Side-chain swaps in a minibinder against cytochrome c4

The target was cytochrome c4 from Gammaproteobacteria.

Target sequence: MLIHNKSIVLTIIMTLSPMALADDLGQTIVMQGNGKGAMACSICHGASGAGQAQAAFPKLAGLDPEYMQKQLEDFTTAKRNNPVMSPIAKALTKEEAVAVSSYFAQMPTPAPASANVDEPLIQAGKRLAEEGNWANDIPSCFACHGTNANGIGANFPALAGQHASYIEQQLNAWRSGQRSNDPNQLMASVSQRLSEAEIKAVSAFLANLSVTEH

Starting binder sequence: MSEAEQILLNFLKELKKHKKKTGDEEETEKVSKKFIKFYLKYFPGFDEDDEEQKEEMEEIEEKLEKIFNDYLKQ

Structure prediction before any mutation:
């Protein structure tokens, strides 16, 4: 009985894995910050990871955790320079970046925010996302970002239901060179080939795209 | 399946759907060749200015064109 009680306590301590501690750590940082220069993530991204369209703060809920970890790392470098996120990312440890990324990744993906639909704009964006514009050497968004823009791995994030303002801001950041963390300059190349009208159309389409059933 | 392999498969499926919808074999072939050049430039990261890499890229390009053509005939 005494030997089993000591083994049970030791087993309980050893089964409290770094992943379980990272979940608690991630929640704490998201809701309260880290007390070391990273403010609470929820102030900008929301307690549910829904972001904020008006400020182009992206939806993070349900995104690939390795994608988010990579973005946090790249914000600490010239590869992705942002006056809001760069100081926050520099104030996070690697362990803390993993923890917040895991916490957001486990959240359910919010429904698309927009109810007002410019149908011709959405249809133009749909055609571009599904077929591309090969007259201008623009591949479909779905080829790389997955069918219905559900994402493919850490390098090609989900875009379905992401805020149109955020998508537009990122495409413009790649065009200007402010964002250069894309593998092999893939998104910079695509962004430079897109017209302003195409950027607005595809951003509107993707923002209104529901996450497909798994 | 790697990200690159899944992307290649996704494009093949899109291209077959486009061919079926339009029936335009000439445009389908043009788009197929444009995608293969795009893929080889940006995914493996071949440098077209490097003569040895250019030769390797051309060999892979021919193989991909054959695979695409066989897939589109199904």

All structures described here were modeled, and the binding outcomes were predicted from them rather than measured.

1. Glu14Ala, in the binder's first helix, ranked worse than the starting design, which remained the incumbent. Glu14 had hydrogen-bonded to the target's Ser140 and to the backbone of Ala143, while also resting against Ala143. Alanine made no lasting contact. A methyl group has neither the reach nor the polar atoms for those bonds, which probably explained the drop.

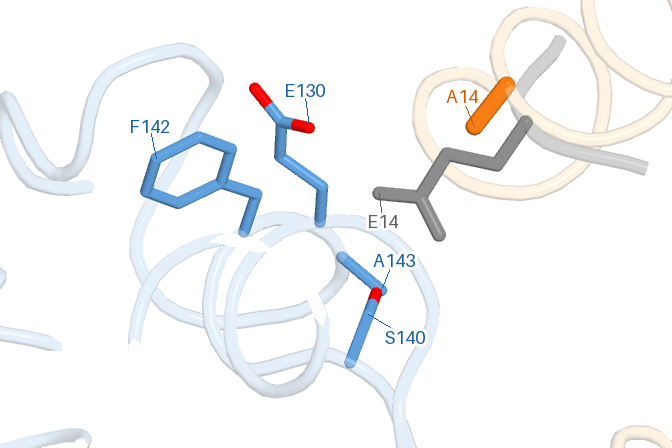
Glu14Ala near target Ser140 and Ala143, with the old side chain in gray, the new one in orange and target residues in blue. Each close-up shows one of several predicted models, with close polar atoms joined by dashes; only those that persist from model to model count as bonds in the text.

2. With Glu14Tyr, predicted binding was far weaker. The tyrosine lay against the target's Glu131 and gave up the contacts with Ser140 and Ala143. Although tyrosine can form hydrogen bonds, its bulky ring apparently could not place the hydroxyl where the carboxylate had been.

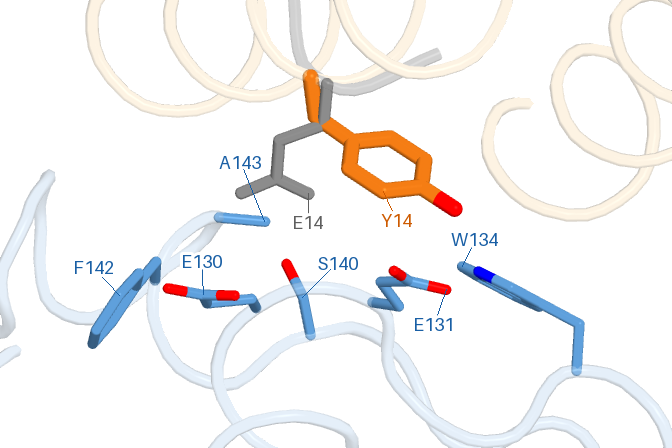
Glu14Tyr with target Glu131, Trp134, Ser140 and Ala143.

3. Phe11Trp and Glu14Asn, both in the first helix, together ranked far worse than the incumbent. Trp11 kept the phenylalanine's contact with target Trp134 and added Ala143, which the binder's Ile7 stopped touching. The shorter Asn14 only grazed target Ser140, Phe142 and Ala143. Losing the glutamate's hydrogen bonds was a plausible cause, though this variant did not separate the two swaps.

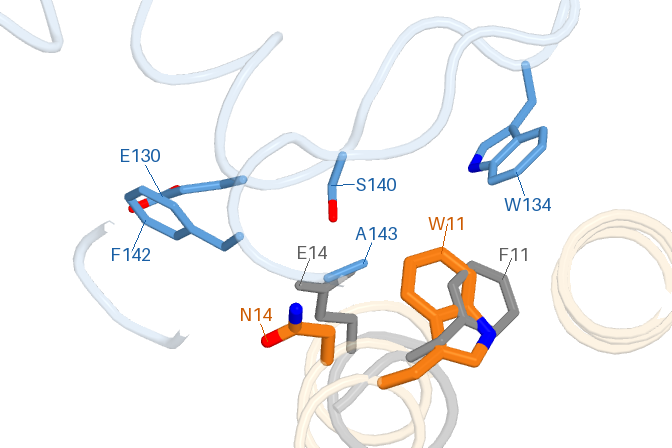
Glu14Asn and Phe11Trp beside target Trp134, Ser140, Phe142 and Ala143.

4. Ile7Tyr in the first helix, combined with Tyr42His in the second, was predicted to bind far worse. Ile7 had sat against a nonpolar patch formed by target Ala143, Cys144 and Phe156. Tyr42 had touched target Leu186 and hydrogen-bonded to Ser189, Arg193 and, through its own backbone, Asn184. The variant could not be placed reliably on the target, so there were no new contacts to interpret and neither swap could be singled out.

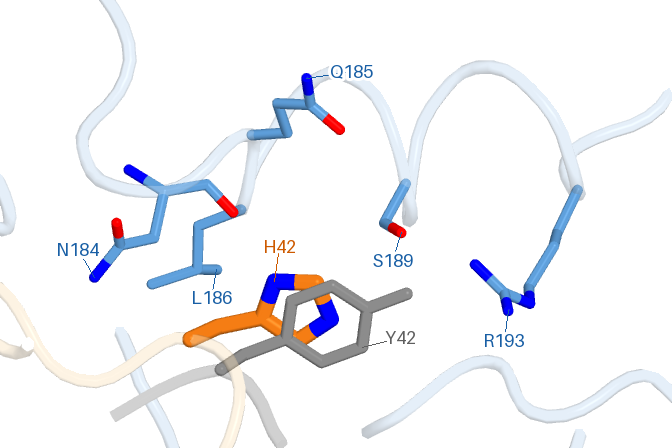
Tyr42His with target Asn184, Leu186, Ser189 and Arg193.

5. Glu14Met ranked worse. Methionine was long enough to lie against target Phe142 and Ala143, but it reproduced neither of the glutamate's hydrogen bonds. Along with the earlier swaps here, this suggested that the site needed a well-placed polar group as well as reach.

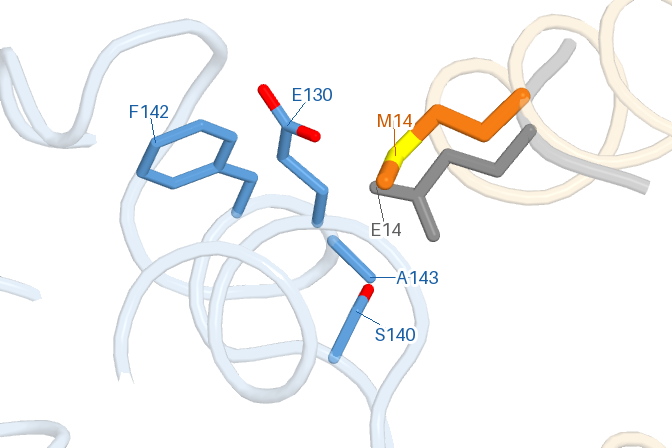
Glu14Met next to target Ser140, Phe142 and Ala143.

6. Lys34Arg, in the second helix, left predicted binding about the same and was not kept. Like lysine, arginine formed a salt bridge with target Asp137, leaned on Trp134 and hydrogen-bonded to that residue's backbone. Either long, positively charged side chain seemed able to do the job.

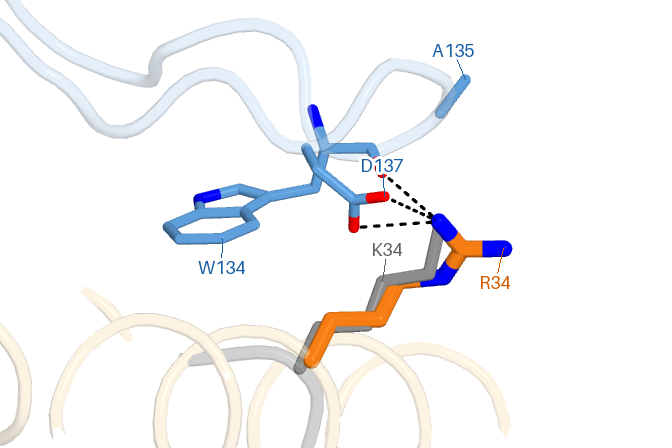
Lys34Arg with target Trp134, Ala135 and Asp137.

7. Phe35Tyr, also in the second helix, ranked better and became the incumbent. The ring still lay against target Trp134, and the tyrosine added a hydrogen bond to it, a possible source of the gain. Contacts also shifted on the first helix. The binder's Phe11 moved from target Trp134 to Pro139 and Ala143, while its Glu14 lost Ala143 but kept the bond to Ser140.

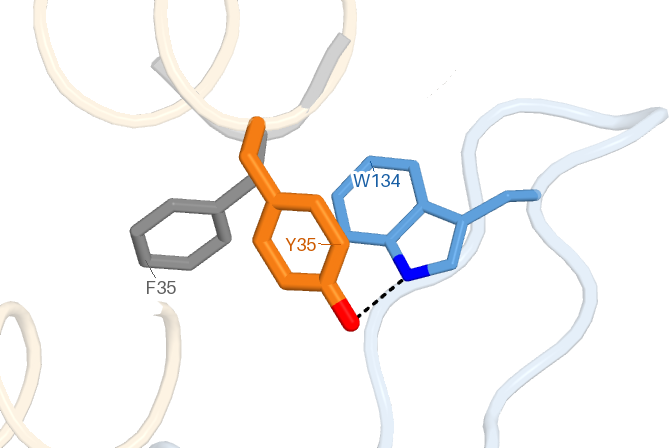
Phe35Tyr beside target Trp134.

8. The pair Asn10Leu and Asp70Ser was predicted to bind worse than the new incumbent. In the first helix, Asn10 had hydrogen-bonded to the backbone of target Ala143; leucine touched Ala143 and Gly146 without that bond. Position 70, in the third helix, had no persistent target contact before or after. Elsewhere, binder Glu14 regained its contacts with target Ala143, and binder Phe11 lost target Pro139. The contacts did not settle which swap was responsible.

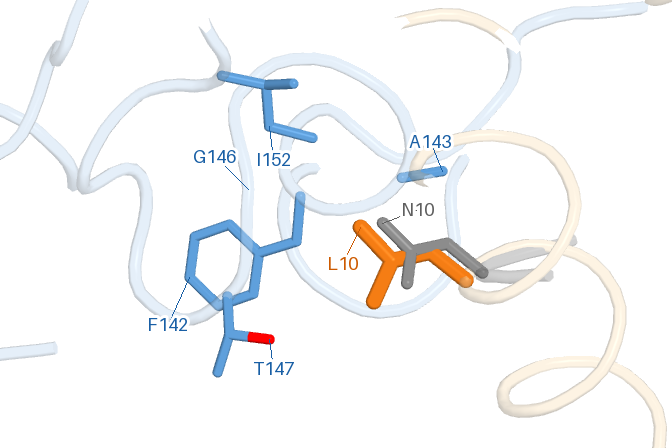
Asn10Leu near target Ala143, Gly146 and Ile152.

9. Tyr35Trp with Phe38Tyr, a turn apart on the second helix, ranked far worse. Trp35 touched target Trp134 and Pro139 but lacked the tyrosine's hydrogen bond. Phe38 had rested on those same two residues, whereas Tyr38 only brushed target Asp137, Ser189 and Arg193. Among other shifts, binder Tyr42 lost its bond to target Arg193. Two enlarged side chains may have crowded this patch, or the hydroxyl may have suited its nonpolar surface poorly.

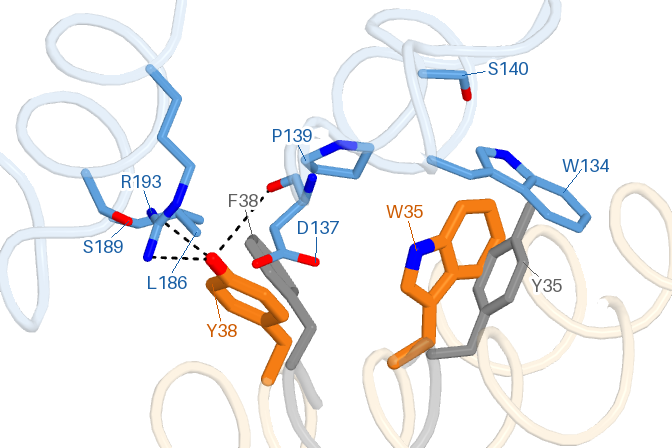
Phe38Tyr and Tyr35Trp with target Trp134, Asp137, Pro139, Ser189 and Arg193.

10. Glu3Asn, near the start of the first helix, made predicted binding far weaker. Glu3 had lain along the target loop from Ile152 to Phe156, hydrogen-bonding to the backbones of Ala154 and Asn155 and to the Asn155 side chain. Asparagine kept only the contact with Ile152. Binder Ile7 also lost target Ala143, and binder Phe11 lost Pro139. A carboxylate is a good acceptor for a loop's backbone NH groups, and the shorter, neutral amide apparently could not stand in for it.

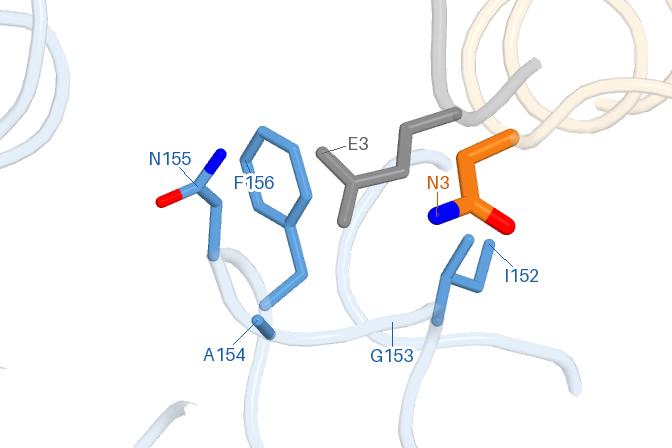
Glu3Asn at the target loop from Ile152 to Phe156.

11. A variant carrying Glu3Gln and Phe38Leu ranked far worse. Glutamine touched target Ile152 and Phe156 but made none of the loop hydrogen bonds despite matching glutamate's length, hinting that those bonds depended on the carboxylate. Leu38 kept target Pro139 but lost Trp134, and several other contacts shifted. Either swap, or both, could have caused the drop.

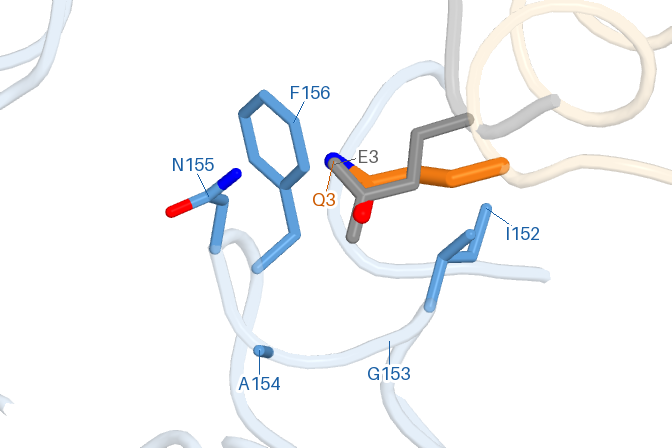
Glu3Gln with target Ile152, Ala154, Asn155 and Phe156.

12. Predicted binding was also far weaker for Glu3Leu plus Tyr42Gln. Leu3 touched target Asn155, Phe156 and Pro183 without hydrogen-bonding to the loop. Gln42 preserved the bonds to target Asn184 and Ser189 and the contact with Leu186, but lost the bond to Arg193. Binder Ile7 came away from target Ala143 and Cys144. With contacts disturbed on both helices, the cost could not be assigned to one swap.

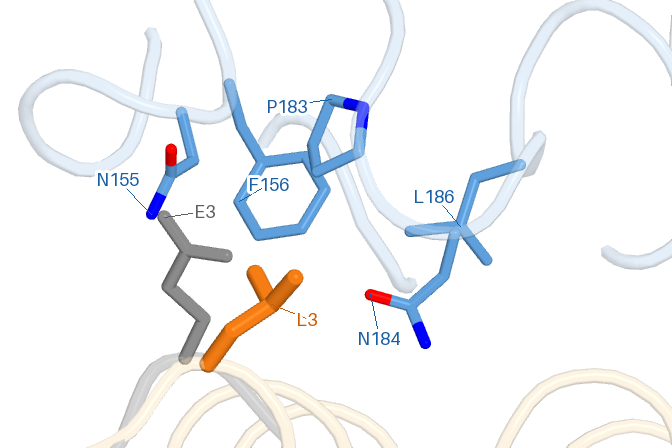
Glu3Leu near target Asn155, Phe156 and Pro183, with the old binder superimposed on the new pose.

13. Tyr35Ile and Phe43Ile, both in the second helix, together ranked better and were carried forward. Ile35 stayed against target Trp134 without the tyrosine's hydrogen bond, so that bond was evidently dispensable in this combination. Ile43 gave up the phenylalanine's contacts with target Phe156 and Leu186 and made a backbone hydrogen bond to Asn184. Binder Phe11 regained target Trp134, binder Tyr42 reached target Gln185, and binder Lys41 no longer sat close to the target's like-charged Arg193. The smaller side chains may have let the helices settle more comfortably, but the gain belonged to the pair.

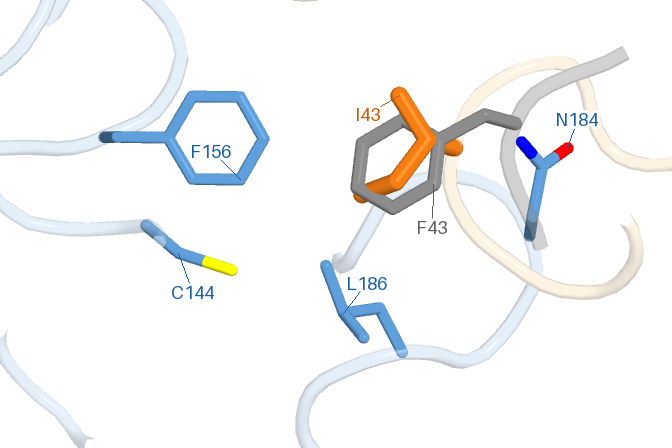
Phe43Ile with target Cys144, Phe156, Asn184 and Leu186.

14. Glu3Phe with Gly45Asn was predicted to bind worse than that incumbent. Phe3 touched only target Phe156, giving up the glutamate's hydrogen bonds. Position 45, in a binder loop, merely skimmed target Asn184 in both versions. Binder Tyr42 lost target Gln185, and binder Ile43 lost its bond to Asn184. The contacts pointed more toward position 3, though a cost from replacing the flexible glycine could not be excluded.

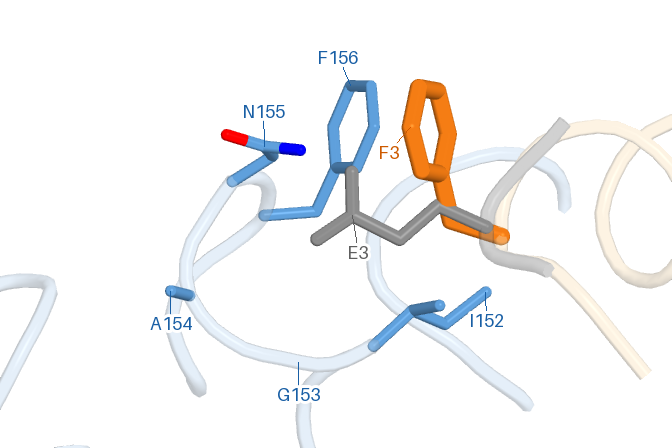
Glu3Phe beside target Ile152, Asn155 and Phe156.

15. Glu3Asp and Phe11Trp together ranked about level with the incumbent, which stayed in place. Aspartate kept the charge but, one carbon shorter, touched only target Ile152 and made no loop hydrogen bonds. Trp11 retained target Trp134, Pro139 and Ala143 and added Cys144, while binder Phe38 lost target Val190. The larger ring may have offset a loss at position 3, or aspartate may simply have been tolerated better than the neutral replacements.

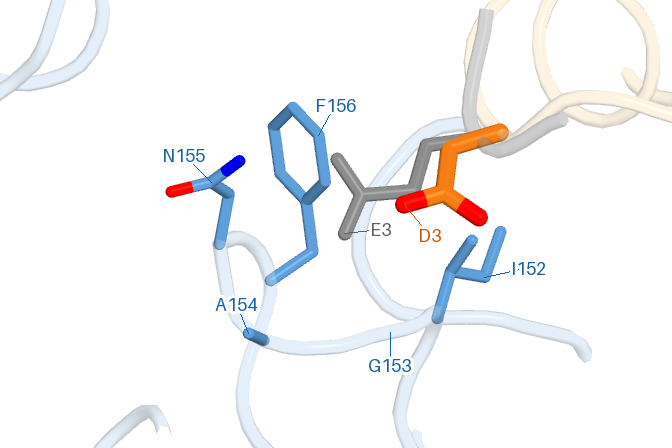
Glu3Asp alongside target residues Ile152 through Phe156.

16. Pro44Leu, at the end of the second helix, gave stronger predicted binding and became the incumbent. Both residues made only glancing contact with target Asn184, and binder Ile43 lost its backbone bond to that residue, so the contacts did not explain the gain. Proline restricts the backbone and lacks the NH used in helical hydrogen bonding, so leucine may have suited the binder's own fold better.

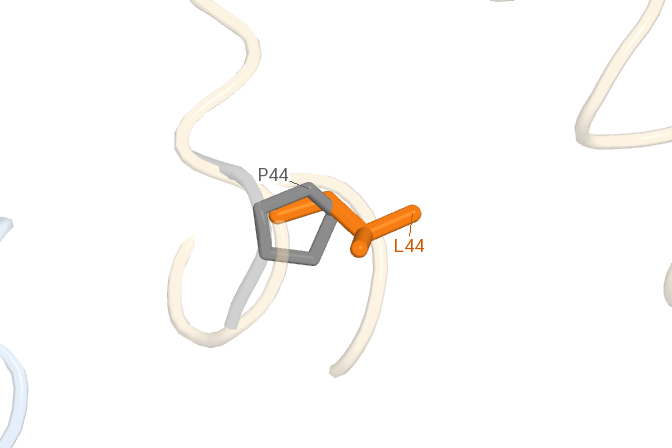
Pro44Leu, with no target residue near enough to be drawn.

17. Asn10Leu on its own left predicted binding essentially unchanged and was not adopted. Leucine again gave up the hydrogen bond to the backbone of target Ala143 while touching Ala143 and Gly146, apparently an even trade. This cast some suspicion on Asp70Ser in variant 8, although the incumbent had changed in between.

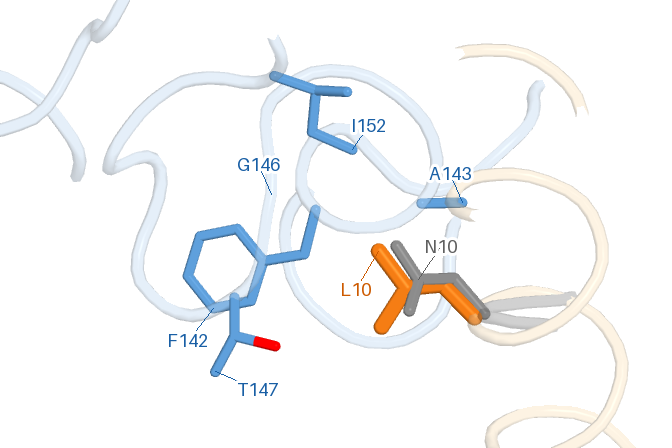
Asn10Leu with target Phe142, Ala143 and Gly146.

The best design overall was variant 16, which differed from the start by Phe35Ile, Phe43Ile and Pro44Leu. It ranked far better than the start, and its interface was modeled with confidence.

Final binder sequence: MSEAEQILLNFLKELKKHKKKTGDEEETEKVSKKIIKFYLKYILGFDEDDEEQKEEMEEIEEKLEKIFNDYLKQ

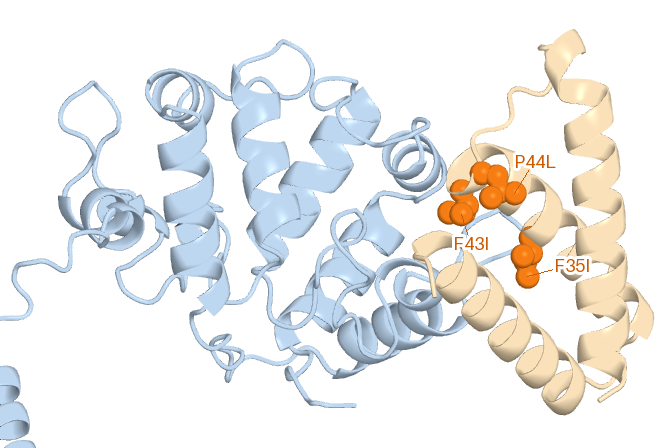
The whole final complex, with the target in pale blue, the binder in pale orange and side chains that differ from the start as orange spheres.

Along the binder's first helix, the predictions favored a nonpolar center flanked by glutamates. Glu3 hydrogen-bonded to the target loop at Ala154 and Asn155, and Glu14 to target Ser140. Between them, Ile7 and Phe11 covered target Trp134, Pro139, Ala143, Cys144 and Phe156, while position 10 accepted asparagine or leucine. Binder Lys21 paired with target Glu131 but was never varied.

On the second helix, the favored design surrounded target Trp134 with nonpolar Val31, Ile35 and Phe38, and offered target Asp137 a positive charge at position 34, where lysine and arginine served alike. Binder Tyr42 combined packing against target Leu186 with hydrogen bonds to Ser189 and Arg193. Isoleucines at 35 and 43 were preferred as a pair over aromatic residues, and leucine was preferred over proline at 44.

The predictions argued most clearly against replacing Glu14 or putting a neutral residue at position 3. Variants that changed Ile7, Phe38 or Tyr42 also ranked far worse, but each carried a second swap, so the case for preserving those residues was less direct.